Tuning a nanobody against a LexA family protein

The target is a LexA family protein from Succinivibrio, and the sequence used here may be just one domain of it.

Target sequence: MSLFLLSESTEIELIQGPLNEQDLNLFLSVKSPYTYMFRMKSDEMNDYGIFCNDIIVCRRDLAVEDGDIIIMAVNGKFLLRKFIDGREPYLLSDDRKIELAGKDIELFGVVAGIIRKGNRTINFKKKSKSK

Starting nanobody: QVQLVESGGGVVQTGDSLMLSCTVSGHTSSIYLMGWFRQTPRKQREFVAAISWRSGIKIYGNSVKGRFTVSRDNAKNMVYLRMNSLKPEDTAVYFCAVHLGRTLGSVLEEFYDYWGQGTQVTVSS

Structure prediction before any mutation:
């Protein structure tokens, strides 16, 4: 079966094989002067697929759209929240709705990617001495 | 169909404060985001600050965070930039800009639809 037929599956799609010259840093815009990385330090955004110790790729050059996860600053702290647009926009975390009116809220940027290591720890064995 | 007028520029000393104002007139019902940029003789426009019209969310450029404050008066279609602890590096022409769309803004100048003619701020050492 060709990899082309497998890549058309609705469950997963092959986007890069092993000898491909694709650059993940380019895909995530890691080297852009507008890109920042954060480490997630709480579990307040688990319902949105963001977990403690995730690496959060943030871009300041993106416009915020309805439903985006954004990084905001409140009283000198960086927080992740989901932005809900509308007549009276608001922010969401797992169990909290945050009204915007009357608050001193700073937007830092838009979450453009999330990097998480898989569950498995890969340990390389030490070289053994030949006898 | 939208006009922007900046005011409040001038010559000040290092460490001084200054407040800029921007008034939007014309077809203003669609104002979503108002922002400030600055341009030095080196001809690069730099994002300074912005504020969303409905929600009051603020965005600050890295070089001014902690020193500048953006605010708005929705009834007068005005935005303000209070500049504290001014440095010679803040010397620039300051431009007001507006986005009339429905997205919360970015730091890129391409996001903004209409621009004022600018006001000069000069900070003496």
């Amino acid at each position: 079966m060709s990899l082309f037929l497998l890549s058309e599956s609705t469950e997963i799609e092959l986007i890069q094989g092993p000898l491909n010259e694709q650059d993940l840093n380019l895909f995530l815009s890691v080297k852009s002067p507008y890109t920042y990385m954060f480490r997630m330090k709480s579990d307040e955004m688990n319902d949105y697929g963001i977990f403690c110790n995730d690496i959060i790729v943030c871009r300041r050059d993106l416009a915020v759209e309805d439903g985006d996860i954004i990084i905001m600053a409140v009283n000198g702290k960086f927080l992740l929240r989901k932005f809900i647009d509308g007549r009276e926009p608001y922010l969401l975390s797992d169990d909290r709705k945050i009204e915007l009116a009357g608050k001193d809220i700073e937007l830092f940027g838009v979450v453009a990617g999330i990097i998480r290591k898989g569950n498995r720890t890969i340990n390389f064995k030490k070289k053994s001495k030949s006898k | 169909q939208v006009q922007l007028v900046e005011s409040g520029g001038g010559v000040v000393q290092t460490g001084d404060s200054l407040m800029l104002s921007c008034t939007v007139s014309g077809h203003t019902s669609s104002i979503y985001l108002m922002g400030w940029f600055r341009q030095t003789p080196r001809k690069q426009r730099e994002f300074v600050a912005a504020i969303s019209w409905r929600s009051g969310i603020k965005i600050y450029g890295n070089s001014v965070k902690g020193r500048f404050t953006v605010s708005r008066d929705n009834a007068k279609n005005m935005v303000y930039l209070r500049m504290n602890s001014l440095k010679p590096e803040d010397t620039a022409v300051y431009f007001c800009a507006v986005h009339l769309g429905r997205t919360l803004g970015s730091v890129l100048e391409e996001f903004y639809d209409y621009w004022g003619q600018g006001t000069q701020v000069t900070v003496s050492s």

In the starting design, the nanobody's CDR2 lies along a target strand. Its Lys58 pairs backbone to backbone with target Ile105 and Leu107 and forms a salt bridge with target Asp104. The neighbouring framework residues Tyr60, Asn62 and Lys65 extend this patch, while CDR3 follows the target loop from Arg60 to Val64.

All structures here are computed, as is every verdict on whether a replacement helps, hurts or leaves binding alone; nothing is measured. Residues are numbered sequentially along each chain, without an antibody numbering scheme. Each mutant is built on the running best and takes over only if it ranks higher.

1. L104M, in CDR3, leaves predicted affinity about the same. Like leucine, methionine rests against target Val64, Phe83 and Leu107 and keeps the backbone hydrogen bond to Val64. Binder Ser55 loses touch with target Leu100, at no evident cost.

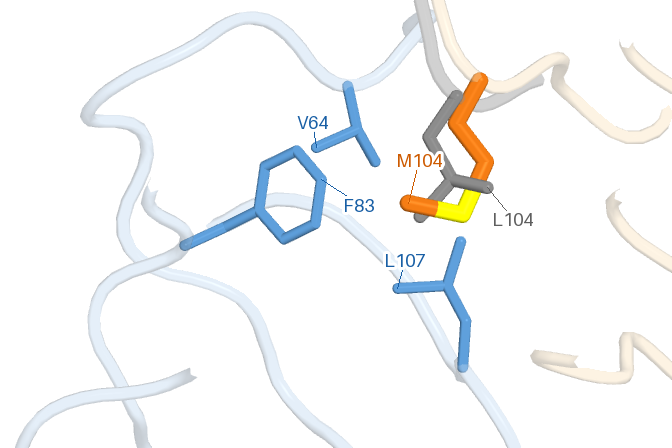
L104M, with the old side chain in gray, the new one in orange, and target Val64, Phe83 and Leu107 in blue. Only one of the repeated predictions is pictured each time, with dashes for its possible hydrogen bonds; the text follows the consensus of the predictions, so the two can differ.

2. V107Q, also in CDR3, is predicted to weaken binding greatly. The valine sits against target Tyr34 and Arg60 and shares a backbone hydrogen bond with Arg60. The mutant cannot be placed reliably on the target, which suggests that a longer, polar side chain fits this spot poorly.

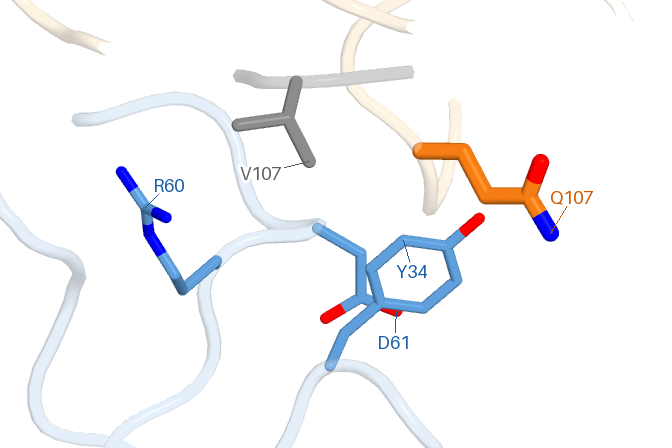
V107Q overlaid on the earlier pose, beside target Tyr34, Arg60 and Asp61.

3. R54K, in CDR2, ranks level with the running best. The arginine only grazes target Arg87, and lysine finds no lasting partner, so in this pose there seems little to lose.

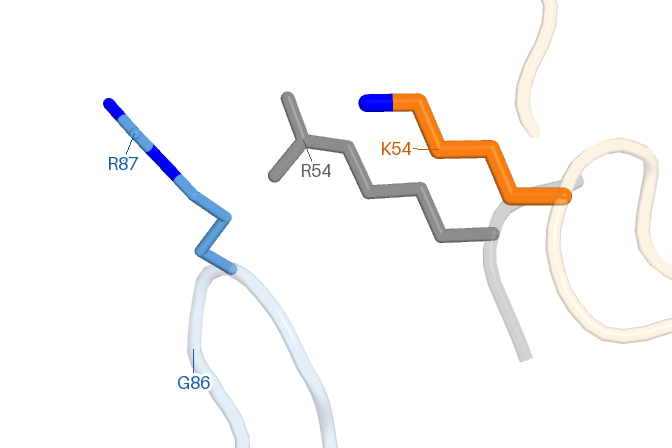
R54K near target Gly86 and Arg87.

4. With K58N/L108R, predicted affinity falls sharply. The pair removes the CDR2 lysine that bridges to target Asp104 and the CDR3 leucine that covers target Tyr34 and Asp61. No dependable pose emerges, and either replacement could be responsible.

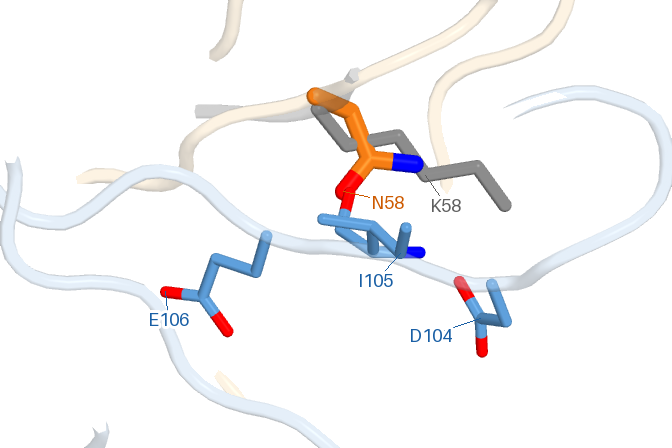
K58N overlaid on the earlier pose, beside target Asp104, Ile105 and Glu106.

5. V107G/L108G ranks far lower. These CDR3 side chains together cover target Tyr34, Arg60 and Asp61, and without them the nanobody's placement is uncertain. Two glycines in a row probably both remove packing and loosen the loop.

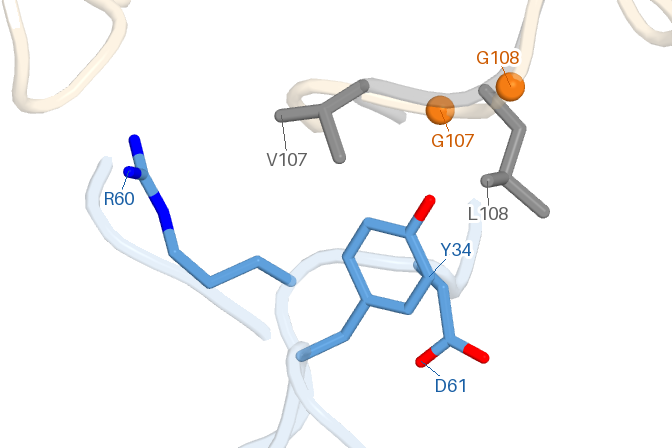
V107G/L108G overlaid on the earlier pose, with target Tyr34, Arg60 and Asp61.

6. I57Y, in CDR2, is predicted to weaken binding. Isoleucine touches both Leu100 and Leu107 of the target, whereas tyrosine keeps only Leu107. A branched aliphatic side chain may fit these leucines better than a large, flat ring.

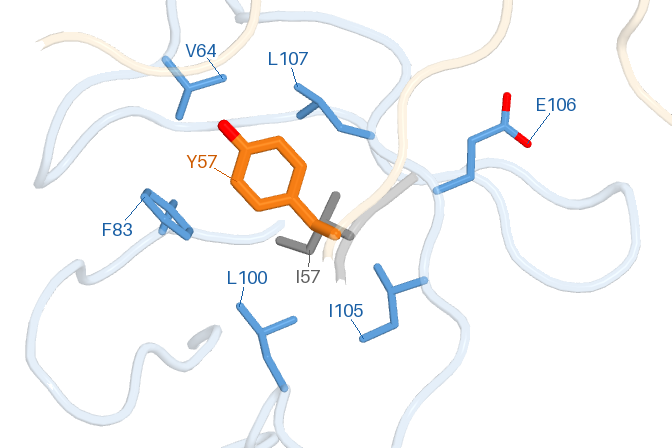
I57Y among target residues including Phe83, Leu100, Ile105 and Leu107.

7. Predicted affinity falls steeply with I59P. This CDR2 isoleucine leans on target Leu107, and the mutant has no trustworthy pose. Proline suits strands poorly, so it may distort the backbone pairing made next door by binder Lys58.

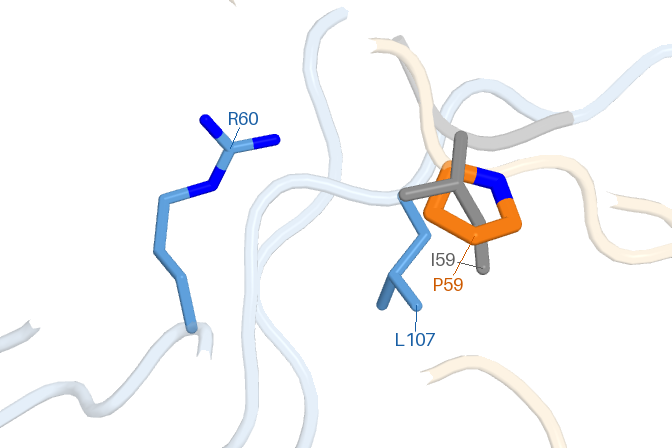
I59P with target Arg60 and Leu107.

8. S55L/L104G is predicted to strengthen binding and becomes the running best. In CDR2, Leu55 lies against target Phe83 and Pro89, where serine touched target Leu100. In CDR3, Gly104 gives up the leucine's contacts with target Val64, Phe83 and Leu107 and merely brushes Glu65. The pose shifts: binder Arg54 gains a salt bridge to target Asp85, and binder Tyr32 meets target Ala63 and the Val64 backbone. Binder Ile57 and Val107 lose their packing against target Leu107 and Tyr34, respectively. One leucine may be taking over Phe83 from the other, but neither replacement can be credited alone.

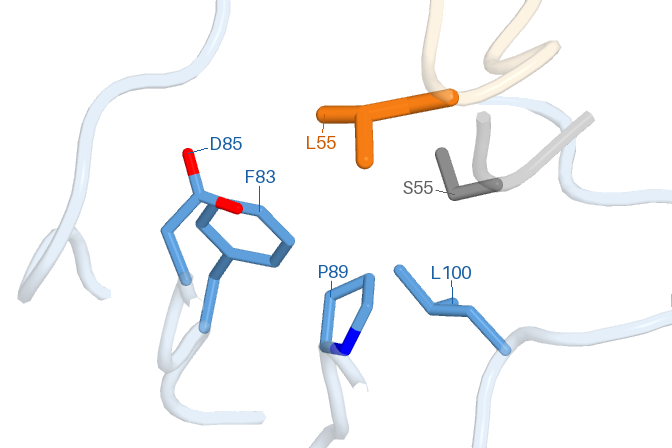
S55L with target Phe83, Asp85, Pro89 and Leu100.

9. R54Y ranks far below the new running best. Tyrosine cannot supply the salt bridge to target Asp85, and no convincing pose is found. Position 54, peripheral at the start, appears to matter now that the nanobody has shifted, though the ring's bulk may also hurt.

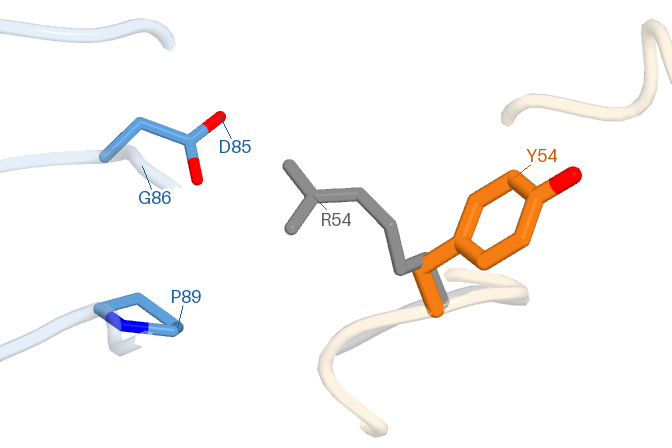
R54Y overlaid on the earlier pose, near target Asp85, Gly86 and Pro89.

10. R54N/T103K lowers predicted affinity. Asparagine loses the salt bridge to target Asp85, while CDR3 position 103 has no stable target contact as threonine or lysine. The lost bridge is the likelier cause, although the two replacements are not separated.

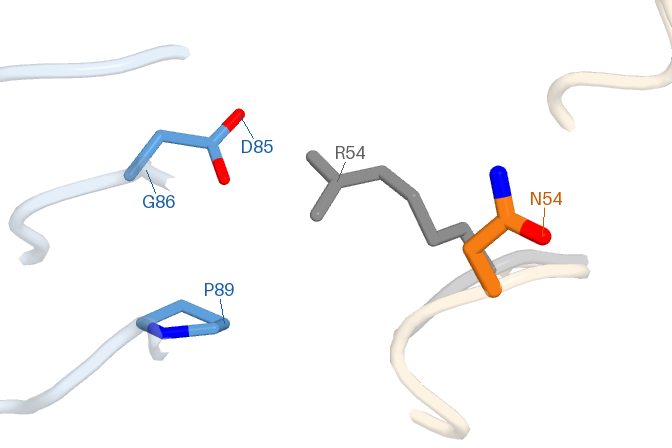
R54N near target Asp85, Gly86 and Pro89.

11. Predicted affinity rises with L108P, which is carried forward. Proline covers target Tyr34 and Asp61 as leucine did, but contacts around it change. Binder Val107 regains target Tyr34, and binder Ile57 regains target Leu107. Binder Gly105 trades backbone hydrogen bonds with target Ala63 and Glu65 for one with Asp61, while binder Ser106 loses its bond to that aspartate. Proline's rigidity may hold CDR3 in a better-fitting shape.

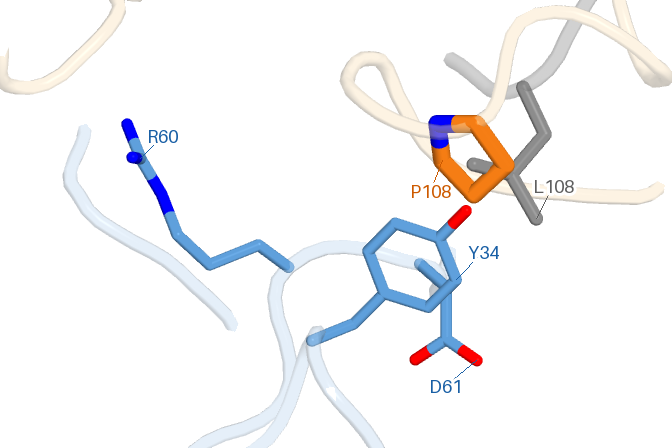
L108P with target Tyr34, Arg60 and Asp61.

12. S106A, in CDR3, ranks higher and joins the running best. Both serine and alanine only skim target Arg60, so the local contacts do not explain the gain. Shedding a hydroxyl that no longer bonds to the target may help. Binder Arg102 also gains a salt bridge to target Glu65, though that need not be the cause.

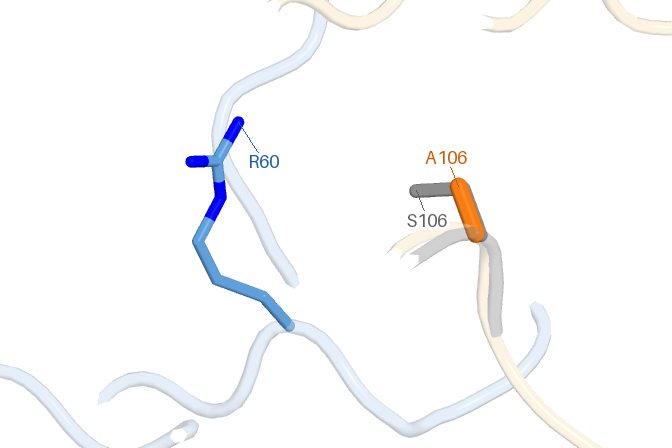
S106A beside target Arg60.

13. P108R/F111Y, both in CDR3, is predicted to weaken binding. Arg108 keeps the contacts with target Tyr34 and Asp61 and adds a salt bridge to the latter, but Tyr111 hardly reaches Asp61, where phenylalanine packed. Binder Val107 picks up that aspartate yet loses its backbone bond to target Arg60, and binder Arg102 loses its salt bridge. A new charge pair evidently does not guarantee a better design.

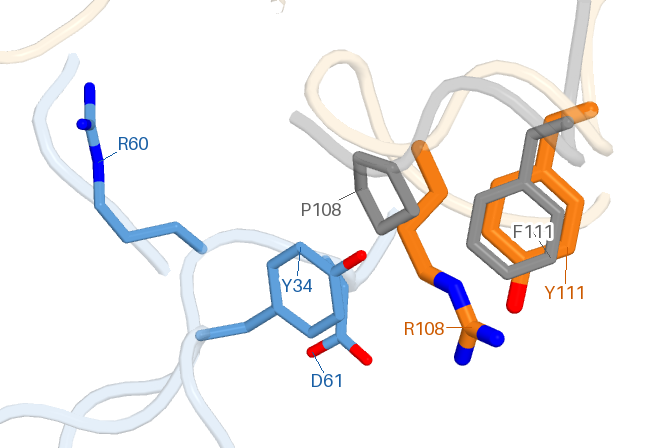
P108R/F111Y with target Tyr34, Arg60 and Asp61.

14. G56P, in CDR2, makes no clear difference to predicted affinity and is not kept. Glycine scarcely meets target Ile105, whereas the proline mutant forms a backbone hydrogen bond with it and touches target Leu100 and Lys103. Binder Lys58 also settles against target Asp104. Why these additions bring no gain is unclear.

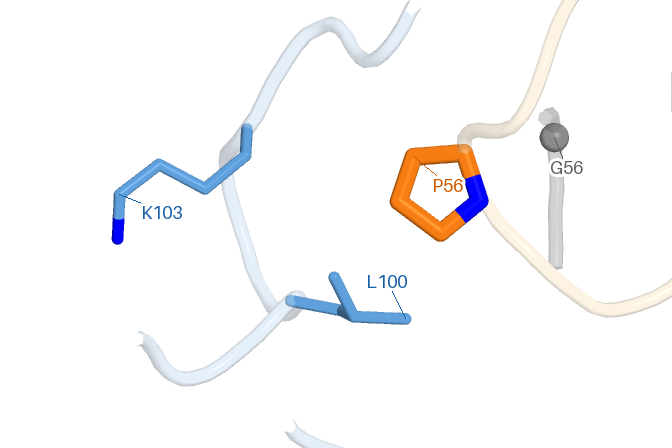
G56P with target Leu100 and Lys103.

15. Y32F/V107A ranks far lower. In CDR1, phenylalanine stays on target Ala63 but lacks the hydroxyl that bonds to the Val64 backbone. In CDR3, alanine makes only glancing contact with target Tyr34, Arg60 and Asp61, and the backbone bond to Arg60 goes. Binder Arg102 also lets go of target Val64 and Glu65, and binder Phe111 of target Asp61.

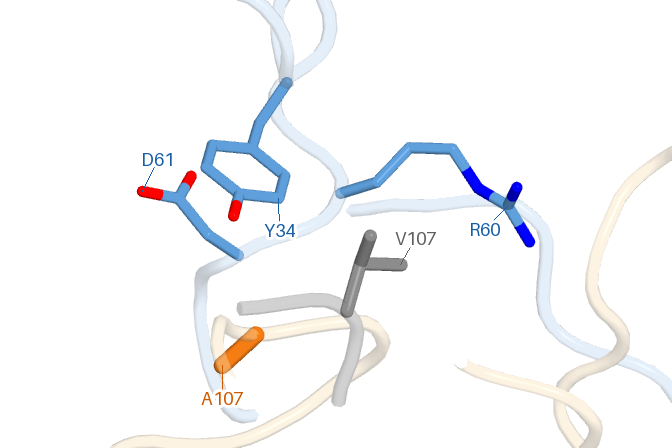
V107A with target Tyr34, Arg60 and Asp61.

16. Y32F alone is predicted to weaken binding, though less severely. The hydrogen bond to target Val64 again disappears, along with binder Arg102's links to target Val64 and Glu65 and binder Val107's backbone bond to target Arg60. The hydroxyl seems to steady its surroundings, and the larger fall in the previous mutant suggests that V107A adds harm of its own.

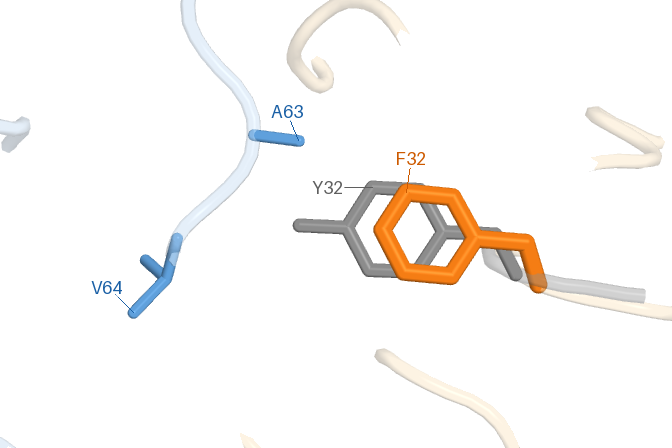
Y32F beside target Ala63 and Val64.

17. R102N, in CDR3, ranks about the same, so the running best stands. Asparagine gives up the hydrogen bond to the target's Val64 backbone and the salt bridge to Glu65, and just brushes Ala63. Those bonds apparently add little, perhaps because water competes for them. That makes them a weak explanation for the earlier rises and falls.

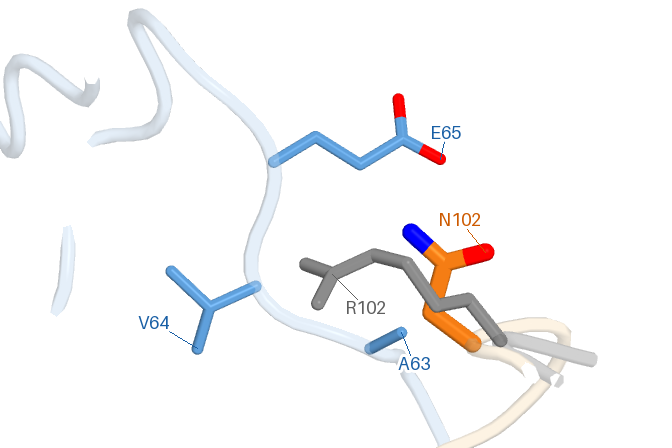
R102N with target Ala63, Val64 and Glu65.

The best design overall is mutant 12, carrying S55L/L104G/S106A/L108P. It ranks far higher than the start, and its interface is predicted with confidence.

Final nanobody: QVQLVESGGGVVQTGDSLMLSCTVSGHTSSIYLMGWFRQTPRKQREFVAAISWRLGIKIYGNSVKGRFTVSRDNAKNMVYLRMNSLKPEDTAVYFCAVHLGRTGGAVPEEFYDYWGQGTQVTVSS

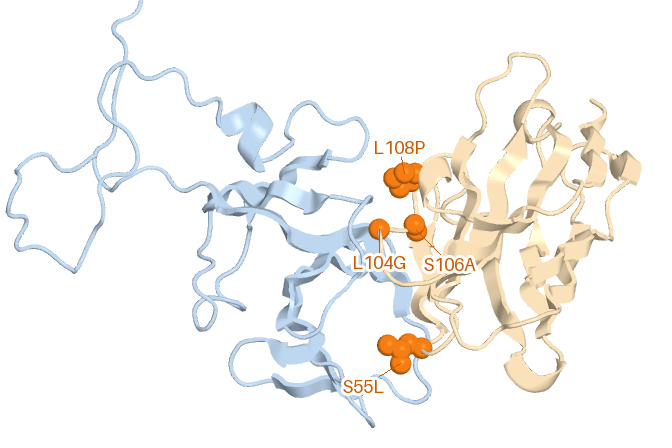
The final complex, with the target in pale blue, the nanobody in pale orange and the side chains that differ from the start as orange spheres.

The predictions favor a binder that holds both the target strand around Ile105 and the target loop around Asp61. Along the strand, binder Lys58 supplies backbone pairing and a charge for target Asp104, flanked by the aliphatic Ile57 and Ile59. Framework Tyr60, Asn62 and Lys65 contact target Tyr36, Arg60 and Glu106, though no mutant tests them.

Along the loop, the favored binder residues are a compact hydrophobic valine at 107, proline at 108, alanine at 106, and tyrosine with its hydroxyl at 32. Leucine at 55, introduced with glycine at 104, covers target Phe83 and Pro89, and in that pose arginine at 54 is favored opposite target Asp85.

The predictions argue against glutamine at binder position 107 and probably against shrinking it, as well as against proline at 59, tyrosine at 57, phenylalanine at 32 and an uncharged residue at 54. Extra contacts alone, as at binder positions 56 and 102, do not reliably raise predicted affinity.